# Shaping a nanobody against an Acinetobacter nucleotidyltransferase

Our target was a nucleotidyltransferase family protein from Acinetobacter.

Target sequence: MPQPFSKSSYTAQLKAFIAAHHELMQILQALREIEAQAYLAAGVIRNSIWAQLHEQAYPLHQTEIDVVYFDAQENGTGEQQIRNKLETAFPDMLWDVVNQARVHHWYRMDNGNSIAPFSSLAQALAVWPETATAVAVQLDASGQLKIIAPLGLQDLFELKLRWNPAMVSYAVFQRRLNDKAFLTRWPELQLISS

Starting nanobody, numbered sequentially along the chain: QVQLVESGGGLVQAGGSLRLSCAASGSINSKNSWGWYRQAPGKQRELVAAISDSNSTKYADSVKGRFTISRDNAKNTVYLQMNSLKPGDTAVYYCNLKLRLLSDTLDYWGQGTQVTVSS

This is the structural model for those sequences.
């Protein structure tokens, strides 16, 4: 087997990439003031890294920017309040804001079953459909980047497209593969069968 | 699996009104948003109106004050009321459903319905 990957190296690489990315940093700075618990997550992070690795541009105004937070005590109005503030600050961007503490109220598995409430943001990310998608970044009050990546960063940086079977069916993963055009958009990805 | 079916298009004189409907077949969760897009020949598809799961709405500048988007969650249906129609509104209109999943959304698109506004 090859030697163990340096996971601190990929963590450092992600932080360096974000810190050098002017527009993502502007968003992270604004988000910290809007909702200190919130993170940029999923496709905006994954695609920014995959674009860098493909030497392509990834304009943020052409896609939905995923924002997640975890507040078990809110009554369901926080998502729209955060979205409104983001739309005011960045009117040319598309925002998807989700309180991961409330996902069980609306999410159903393919078999129709409800899910139990998540206990943390990390637990919520750990069931996301691809391992490379399970990543979130925020800028904390001290100006440091914080990363949540419960499935690691290896697949993200090594261009591996891997289904996460924790909650999402393979059929849904295949639908996402086609709809997001992962292999066409990112031709250096390797689709991993397990 | 979700399929979208639009209806309500047709030919109308300038100044007239039409109401488009789009119904989703199959089971959808409550965390979704709807949109109406249009595409005239030789032009790019453009957003006309969108409505969130909290009933927040957004409109293209060219239709503000004339078009109204609404939704009926019990029927899994979105509507577009189009008033004061102009020849420039002539296009194929597509409904869009963004269904929220765990990490982001999946988009479903209807086949489109033709709206023709005669002068």
């Amino acid at each position: 087997m090859p030697q163990p990957f340096s996971k601190s190296s990929y963590t450092a690489q992600l932080k360096a990439f974000i810190a050098a990315h002017h527009e993502l940093m502007q968003i992270l700075q604004a988000l910290r003031e809007i909702e200190a618990q919130a993170y940029l997550a999923a496709g905006v992070i994954r695609n920014s890294i995959w674009a860098q690795l493909h030497e392509q541009a990834y304009p943020l105004h052409q896609t939905e920017i995923d924002v997640v937070y975890f507040d078990a005590q809110e009554n369901g109005t926080g998502e729209q309040q955060i979205r409104n503030k983001l739309e005011t600050a960045f009117p040319d961007m598309l925002w998807d804001v989700v309180n991961q503490a409330r996902v069980h109220h609306w999410y159903r598995m393919d078999n129709g079953n409800s899910i139990a409430p998540f206990s943390s943001l990390a637990q919520a990310l750990a069931v996301w459909p691809e391992t490379a998608t399970a990543v979130a970044v925020q800028l904390d009050a001290s100006g440091q980047l914080k990363i949540i990546a419960p499935l690691g960063l290896q697949d993200l940086f090594e261009l591996k497209l891997r289904w996460n079977p924790a909650m999402v069916s393979y059929a849904v993963f295949q639908r996402r593969l086609n709809d997001k055009a992962f292999l066409t958009r990112w031709p250096e990805l390797q689709l991993i069968s397990s | 699996q979700v399929q979208l079916v639009e209806s309500g298009g047709g030919l109308v004189q300038a100044g007239g009104s039409l109401r488009l409907s789009c119904a989703a077949s199959g089971s959808i969760n409550s965390k979704n948003s709807w949109g109406w897009y249009r595409q005239a020949p030789g032009k790019q598809r453009e957003l006309v109106a969108a409505i969130s799961d909290s009933n927040s709405t957004k409109y293209a500048d060219s239709v503000k004050g004339r078009f109204t988007i609404s939704r009926d969650n019990a029927k899994n249906t979105v509507y577009l009321q189009m008033n004061s129609l102009k020849p420039g509104d002539t296009a194929v209109y597509y409904c869009n459903l963004k269904l929220r999943l765990l990490s982001d959304t999946l988009d479903y698109w209807g086949q489109g319905t033709q709206v023709t506004v005669s002068s």

Every structure and binding effect described here came from computer prediction, not laboratory measurement.

## Across the three CDR loops

Let's begin with S54T/Y108F. The binder's S54, in CDR2, hydrogen-bonded to target Q80, while its Y108, in CDR3, lay against target R175 and hydrogen-bonded to it. From what the model said, the pair likely left binding about the same, so the starting design stayed. Both hydrogen bonds vanished, but phenylalanine still rested on R175, suggesting that the ring mattered more than its hydroxyl.

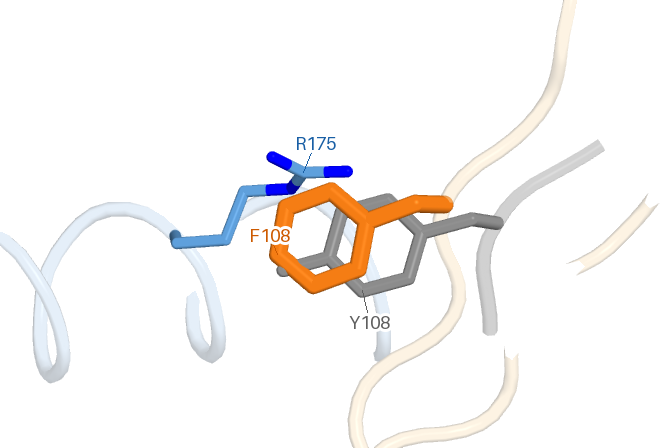
Y108F beside target R175, with the old side chain gray, the new one orange and the target blue. Throughout, dashed lines are the polar contacts of just the one model drawn; the text goes by what most predictions agree on, which may be fewer bonds.

Next came K31R/L101F. Binder K31, in CDR1, formed a salt bridge with target E79 and leaned on target W106; binder L101, in CDR3, only grazed target W106 and V172. The predicted verdict was neutral, and we kept neither mutation. Arginine did lysine's job, and phenylalanine reached target Y107, P129, V168, V172 and R176. Binder S103 lost its hydrogen bond to R176, however, so gains and losses may have cancelled.

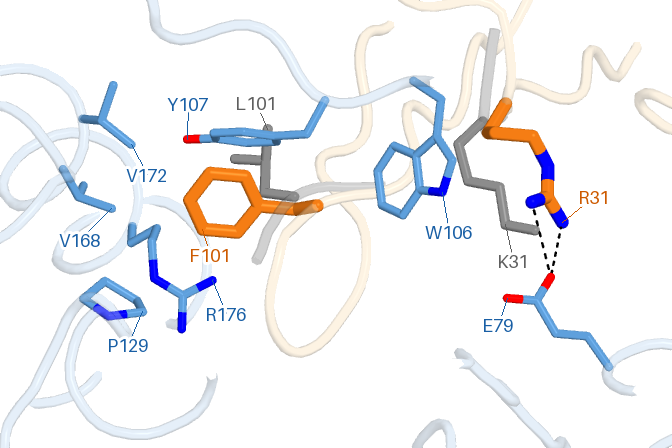
L101F and K31R, with target residues including E79, W106, Y107 and P129.

K31T/L102K changed that same lysine along with binder L102, which nestled among target Y107, V127, M167 and V168. This variant was expected to weaken the complex greatly and was set aside. The model could not place the binder reliably. Putting a charge into a greasy patch was a plausible cause, as was removing the salt bridge.

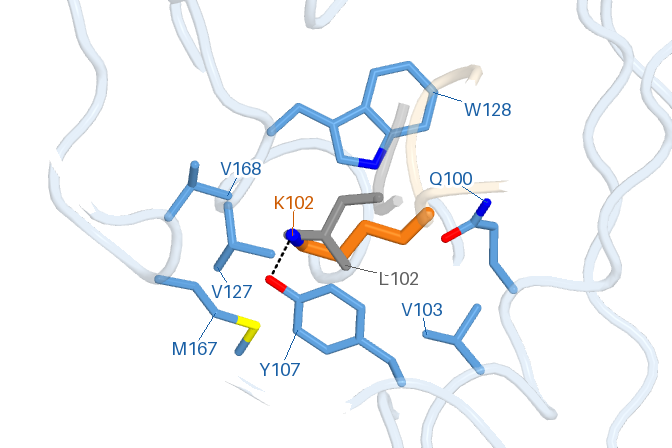
L102K amid target residues including Y107, V127, M167 and V168.

Then we had D104N/Y108M. Binder D104 formed salt bridges with target R176 and K180, and Y108 held target R175. Carrying these mutations, the binder was predicted to be impaired relative to the start, which we retained. Both replacements only skimmed the target. Neutral asparagine cannot form salt bridges and methionine has no ring, so either could have contributed.

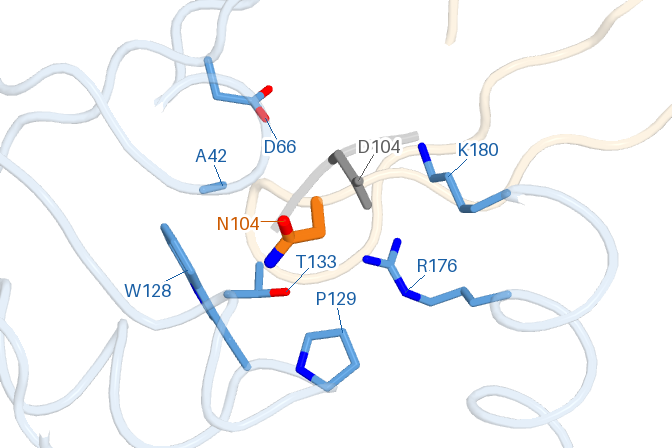
D104N near target residues including D66, R176 and K180.

## CDR2 and the target helix around Q80

In S52N/D107S, both original residues made only light contact: binder S52 with target Q80 and R83, and binder D107 with target R175 and D179. By the model's account, binding was likely unaffected, and the start remained our reference. N52 gained a hydrogen bond to Q80, but an exposed bond may offer little over one to water.

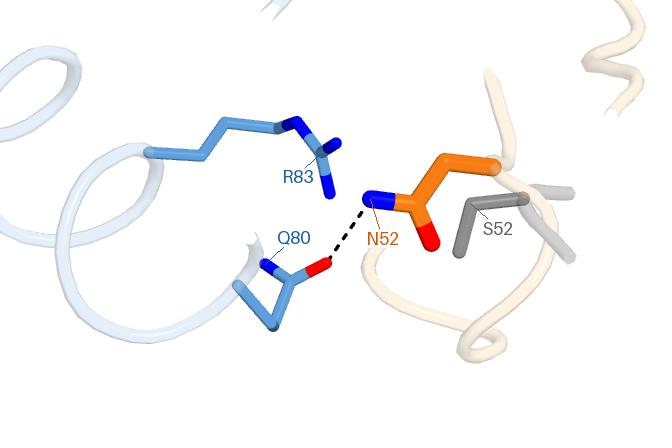
S52N beside target Q80 and R83.

S52H/S103P changed that lightly engaged serine again, together with binder S103, which sat against target W128 and P129 and hydrogen-bonded to target R176. Here the computed verdict was favorable, and this became the best design so far. H52 lay against target R83 and hydrogen-bonded to it. P103 fitted among target A42, W128, P129 and T133, with its backbone bonding to R176. Proline may have filled that hollow while stiffening CDR3, though we could not divide the credit between the mutations.

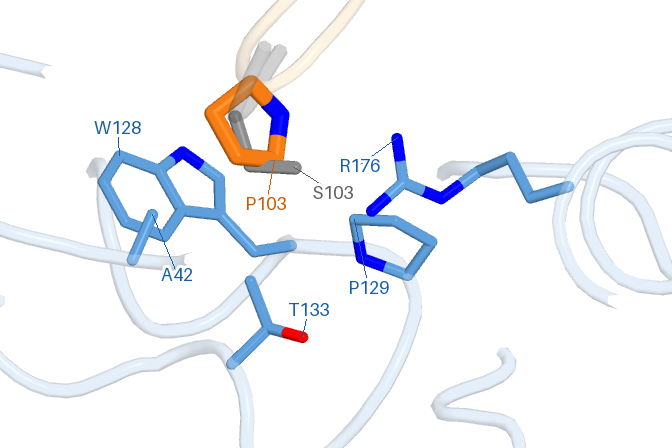
S103P among target A42, W128, P129, T133 and R176.

On that new background came K31R/S56I. Binder K31 still held target E79 and W106, while S56, in CDR2, had no lasting contact. The pair was expected to leave the complex essentially unchanged and was not carried forward. Arginine preserved lysine's contacts, and I56 reached target Q80, where a greasy side chain probably had little to gain from a polar partner.

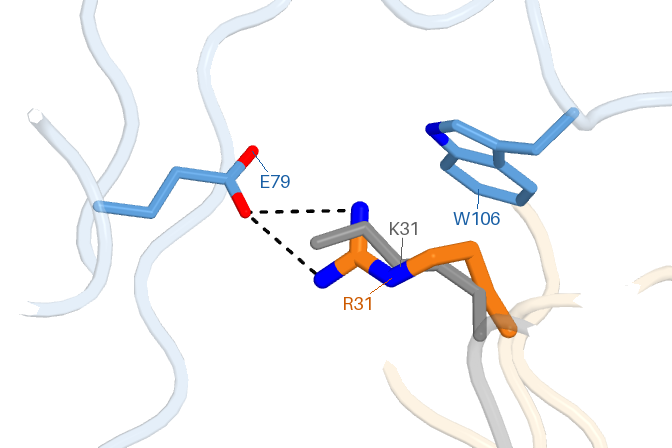
K31R beside target E79 and W106.

Compare K31R/S54I, which combined the same lysine swap with a change to binder S54, then hydrogen-bonded to target Q80 and R83. With these mutations, modelled binding fell below that of the best design so far, and we dropped them. R31 behaved as before, while I54 merely pressed against Q80. Since threonine had been tolerated without a hydrogen bond, isoleucine's greasy bulk was a likelier problem than the lost bonds alone.

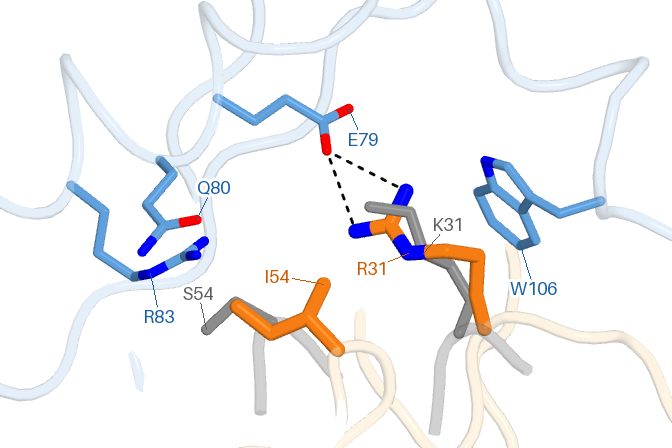
K31R and S54I with target E79, Q80, R83 and W106.

## CDR3 and the flanking loops

L102K/D104T altered two CDR3 residues. Binder L102 rested on target Y107, and D104 paired with target R176 and K180, despite lying near the target's similarly charged D66. From what the model said, the variant likely diminished binding severely, so we passed over it. No dependable bound arrangement emerged, perhaps because a hydrophobic contact and the salt bridges were removed together.

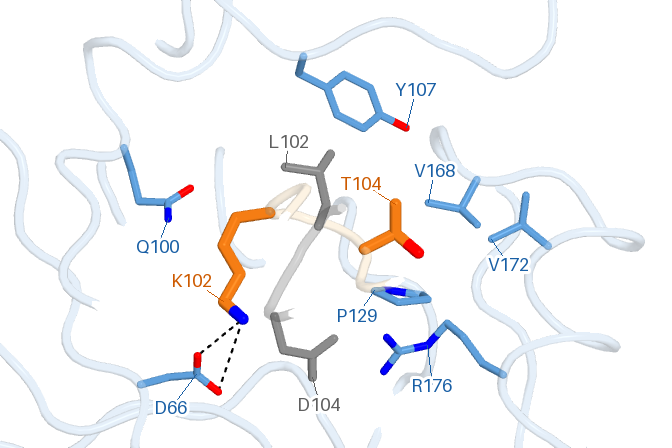
L102K and D104T, with target residues including D66, Y107, V168 and R176.

Now take K31R/D107N. Binder K31 had its usual partners, target E79 and W106, and the backbone of binder D107 hydrogen-bonded to target R175. The predicted verdict was favorable, making this the best design so far, with H52 and P103 retained. R31 kept the same partners, while N107 had no persistent contact, so the contacts did not explain the gain. K31R had not helped in its earlier pairings, which hinted at D107N or the combination.

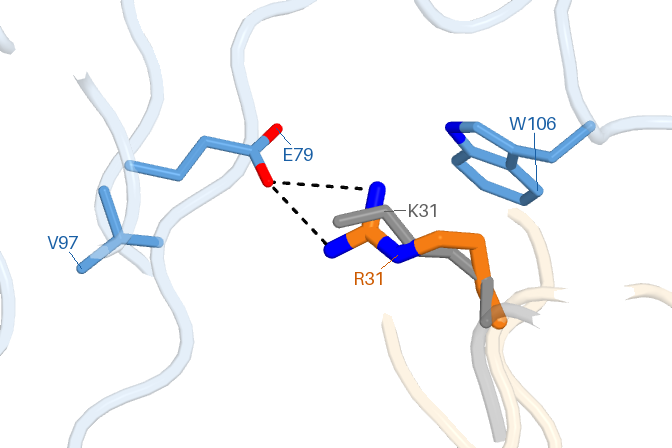
K31R with target E79, V97 and W106.

We returned to CDR2 with S54I/S56I. By now, binder S54 only brushed target Q80 and R83, and S56 stood clear. The pair was expected to weaken the complex and was discarded. I54 leaned on Q80, I56 grazed it, and binder H52 lost its seat against R83. The added bulk may have disturbed the loop's fit on this polar helix.

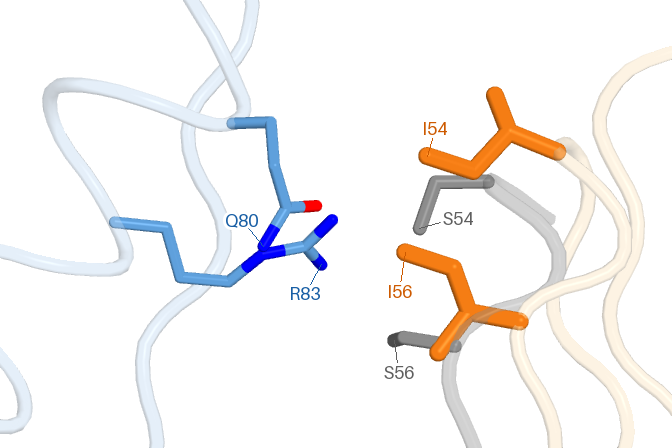
S54I and S56I near target Q80 and R83.

S54I/L101T changed the same serine plus binder L101, which lightly touched target W106 and V172. Carrying both, the binder was predicted to be impaired, so the best design so far stood. I54 again met target Q80, T101 made only glancing contacts, and binder R100 slipped off target V98. Every variant containing S54I had fared worse, which cast suspicion on it, although it was never tried alone.

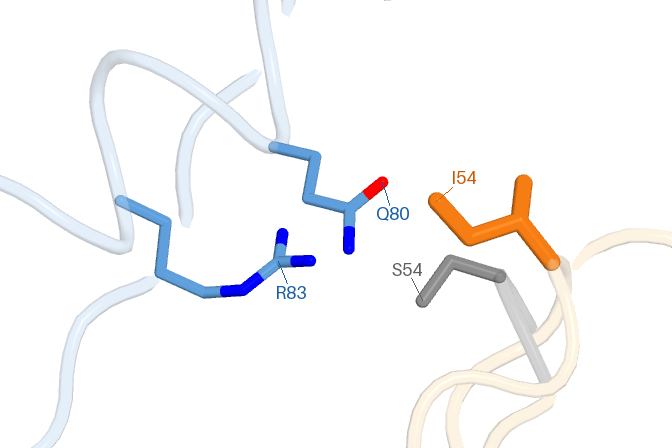
S54I beside target Q80 and R83.

In N29F/D104A, binder N29, in CDR1, had been skimming target W106, while D104 held its salt bridges to target R176 and K180. According to the model, binding likely dropped sharply, and we kept neither change. F29 found target R108, but alanine scarcely reached R176 or K180. As with asparagine and threonine at position 104, the missing negative charge was the natural suspect.

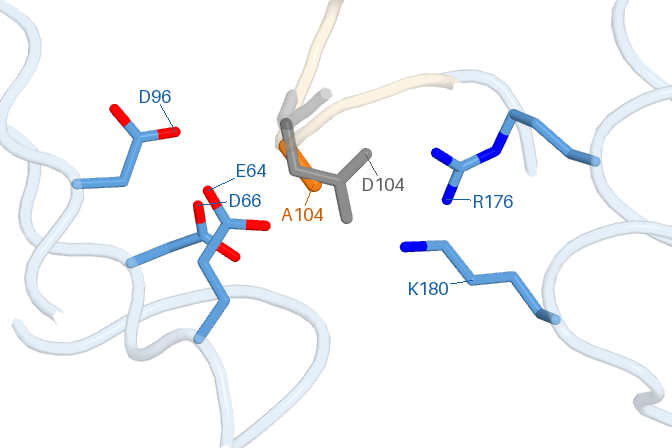
D104A with target E64, D66, D96, R176 and K180.

## The target surface around W128 and Y107

P103W/Y108G replaced the binder's proline, seated among target A42, W128, P129 and T133, and its tyrosine on target R175. The computed verdict was unfavorable, and the variant went no further. Tryptophan kept proline's partners and added target D66 and R176, while glycine lost contact altogether. The extra contacts apparently could not offset losing the tyrosine ring, proline's rigidity, or both.

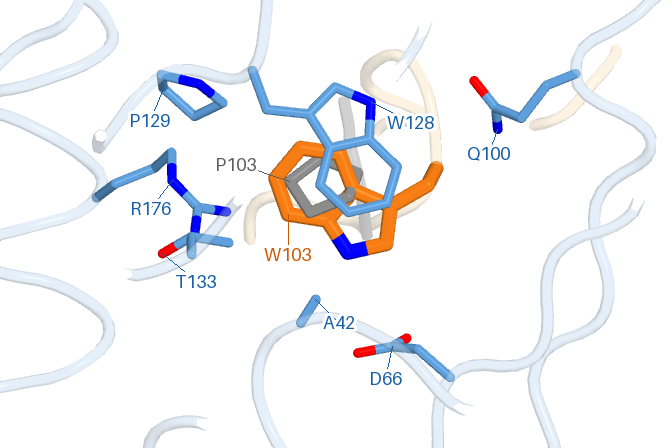
P103W among target residues including A42, W128, P129 and T133.

S30M/L102D changed a CDR1 serine that grazed target W106 and the leucine lying against target Y107 and V168. It was expected to weaken the complex substantially, and we left it behind. M30 made no stable contact. D102 turned to target Q100 and W106, and binder R100 and P103 each lost some packing. A carboxylate probably suited leucine's hydrophobic site poorly.

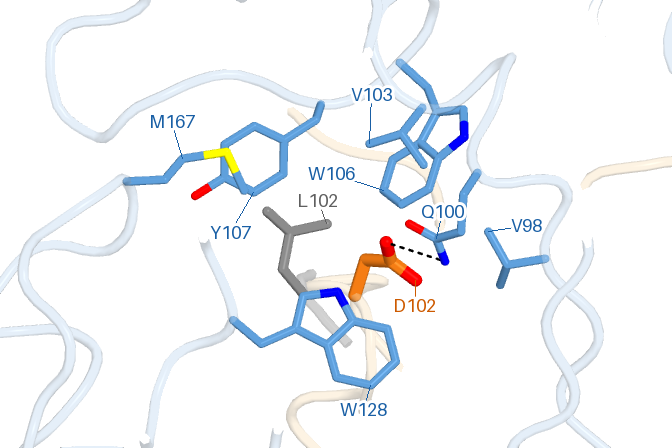
L102D with target residues including Q100, V103, W106 and Y107.

H52Q/L102D paired that leucine substitution with a change to the binder's histidine, which rested on target R83. With this pair, predicted binding was badly impaired, and the best design so far held. Q52 hardly touched R83. D102 hydrogen-bonded to target Q100 and W128 and lay against target V103, Y107 and W128, but those contacts likely could not repay the cost of stripping water from a charge.

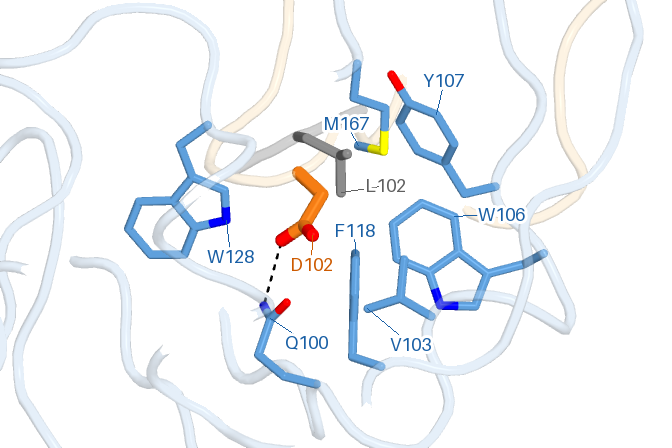
L102D with target residues including Q100, Y107, W128 and M167.

S54Q/P103Y enlarged both the serine near target Q80 and R83 and the proline beside target W128 and P129. From what the model said, this likely reduced binding greatly, so it was not adopted. Q54 bonded to the backbone of target G76, while Y103 kept proline's partners and hydrogen-bonded to target R176. The contacts alone did not explain the drop, though a large aromatic residue may have strained the loop.

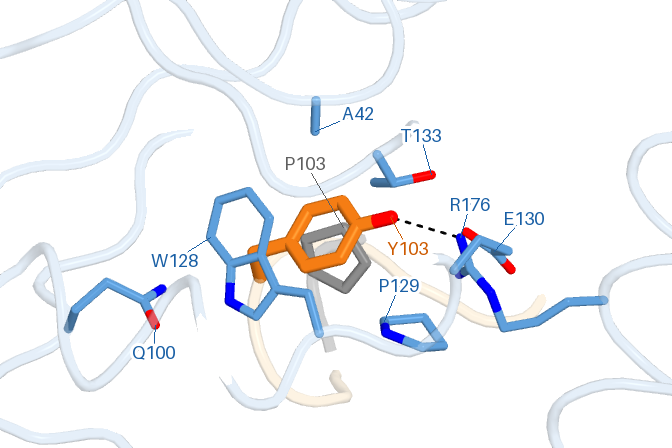
P103Y among target residues including A42, W128, P129 and R176.

H52S/P103S restored the original serines in place of the histidine on target R83 and the proline among target A42, W128, P129 and T133. The predicted verdict was strongly unfavorable, so histidine and proline stayed. S52 lost touch with the target, and S103 retained packing only with W128. This supported the pair's value, again without separating its members.

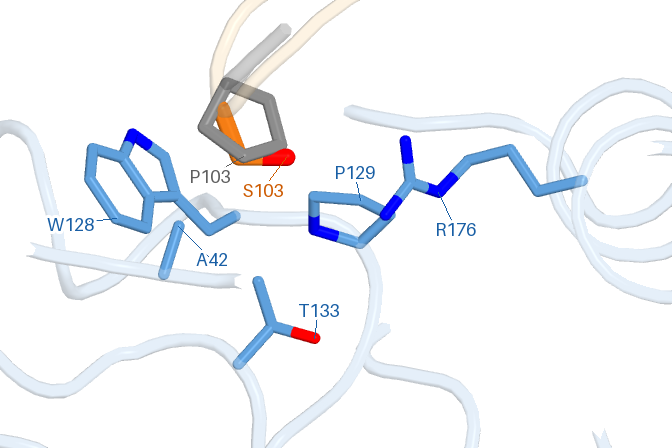
P103S with target A42, W128, P129, T133 and R176.

## What this target wants

The best design overall carried K31R/S52H/S103P/D107N. It was predicted to bind far better than the start, with moderate confidence in the modelled interface.

Final sequence: QVQLVESGGGLVQAGGSLRLSCAASGSINSRNSWGWYRQAPGKQRELVAAIHDSNSTKYADSVKGRFTISRDNAKNTVYLQMNSLKPGDTAVYYCNLKLRLLPDTLNYWGQGTQVTVSS

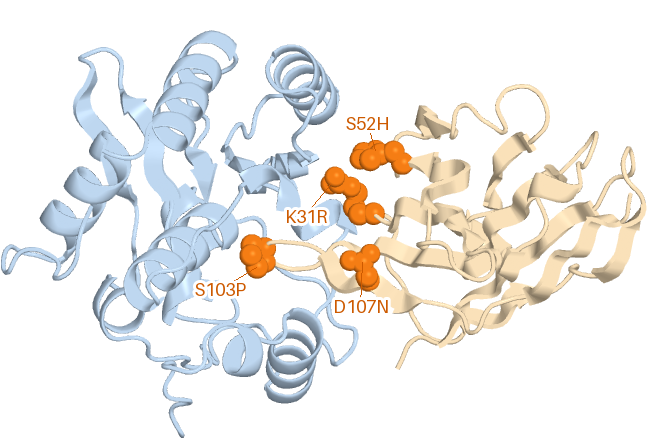
The final complex, with the target pale blue, the binder pale orange and side chains that differ from the start as orange spheres.

The predictions favored an interface carried mainly by CDR3. They preferred a hydrophobic leucine at binder position 102 against target Y107 and V168, a compact proline at 103 beside target W128 and P129, and a negative charge at 104 facing target R176 and K180. An aromatic ring at 108 suited target R175. Binder R100, paired with target D96, and L106, against the R175 helix, also made contacts but were never varied.

Outside CDR3, the predictions favored a positive residue at binder position 31 for target E79, histidine at 52 against target R83, and a small polar residue at 54. Arginine at 31 with asparagine at 107 helped for reasons that remained unclear.

They disfavored variants with a charge at 102, a large aromatic at 103, a neutral residue at 104, no ring at 108, or added bulk at 54. Because mutations always came in pairs, these preferences were inferences, but matching each patch's chemistry appeared to matter more than adding contacts.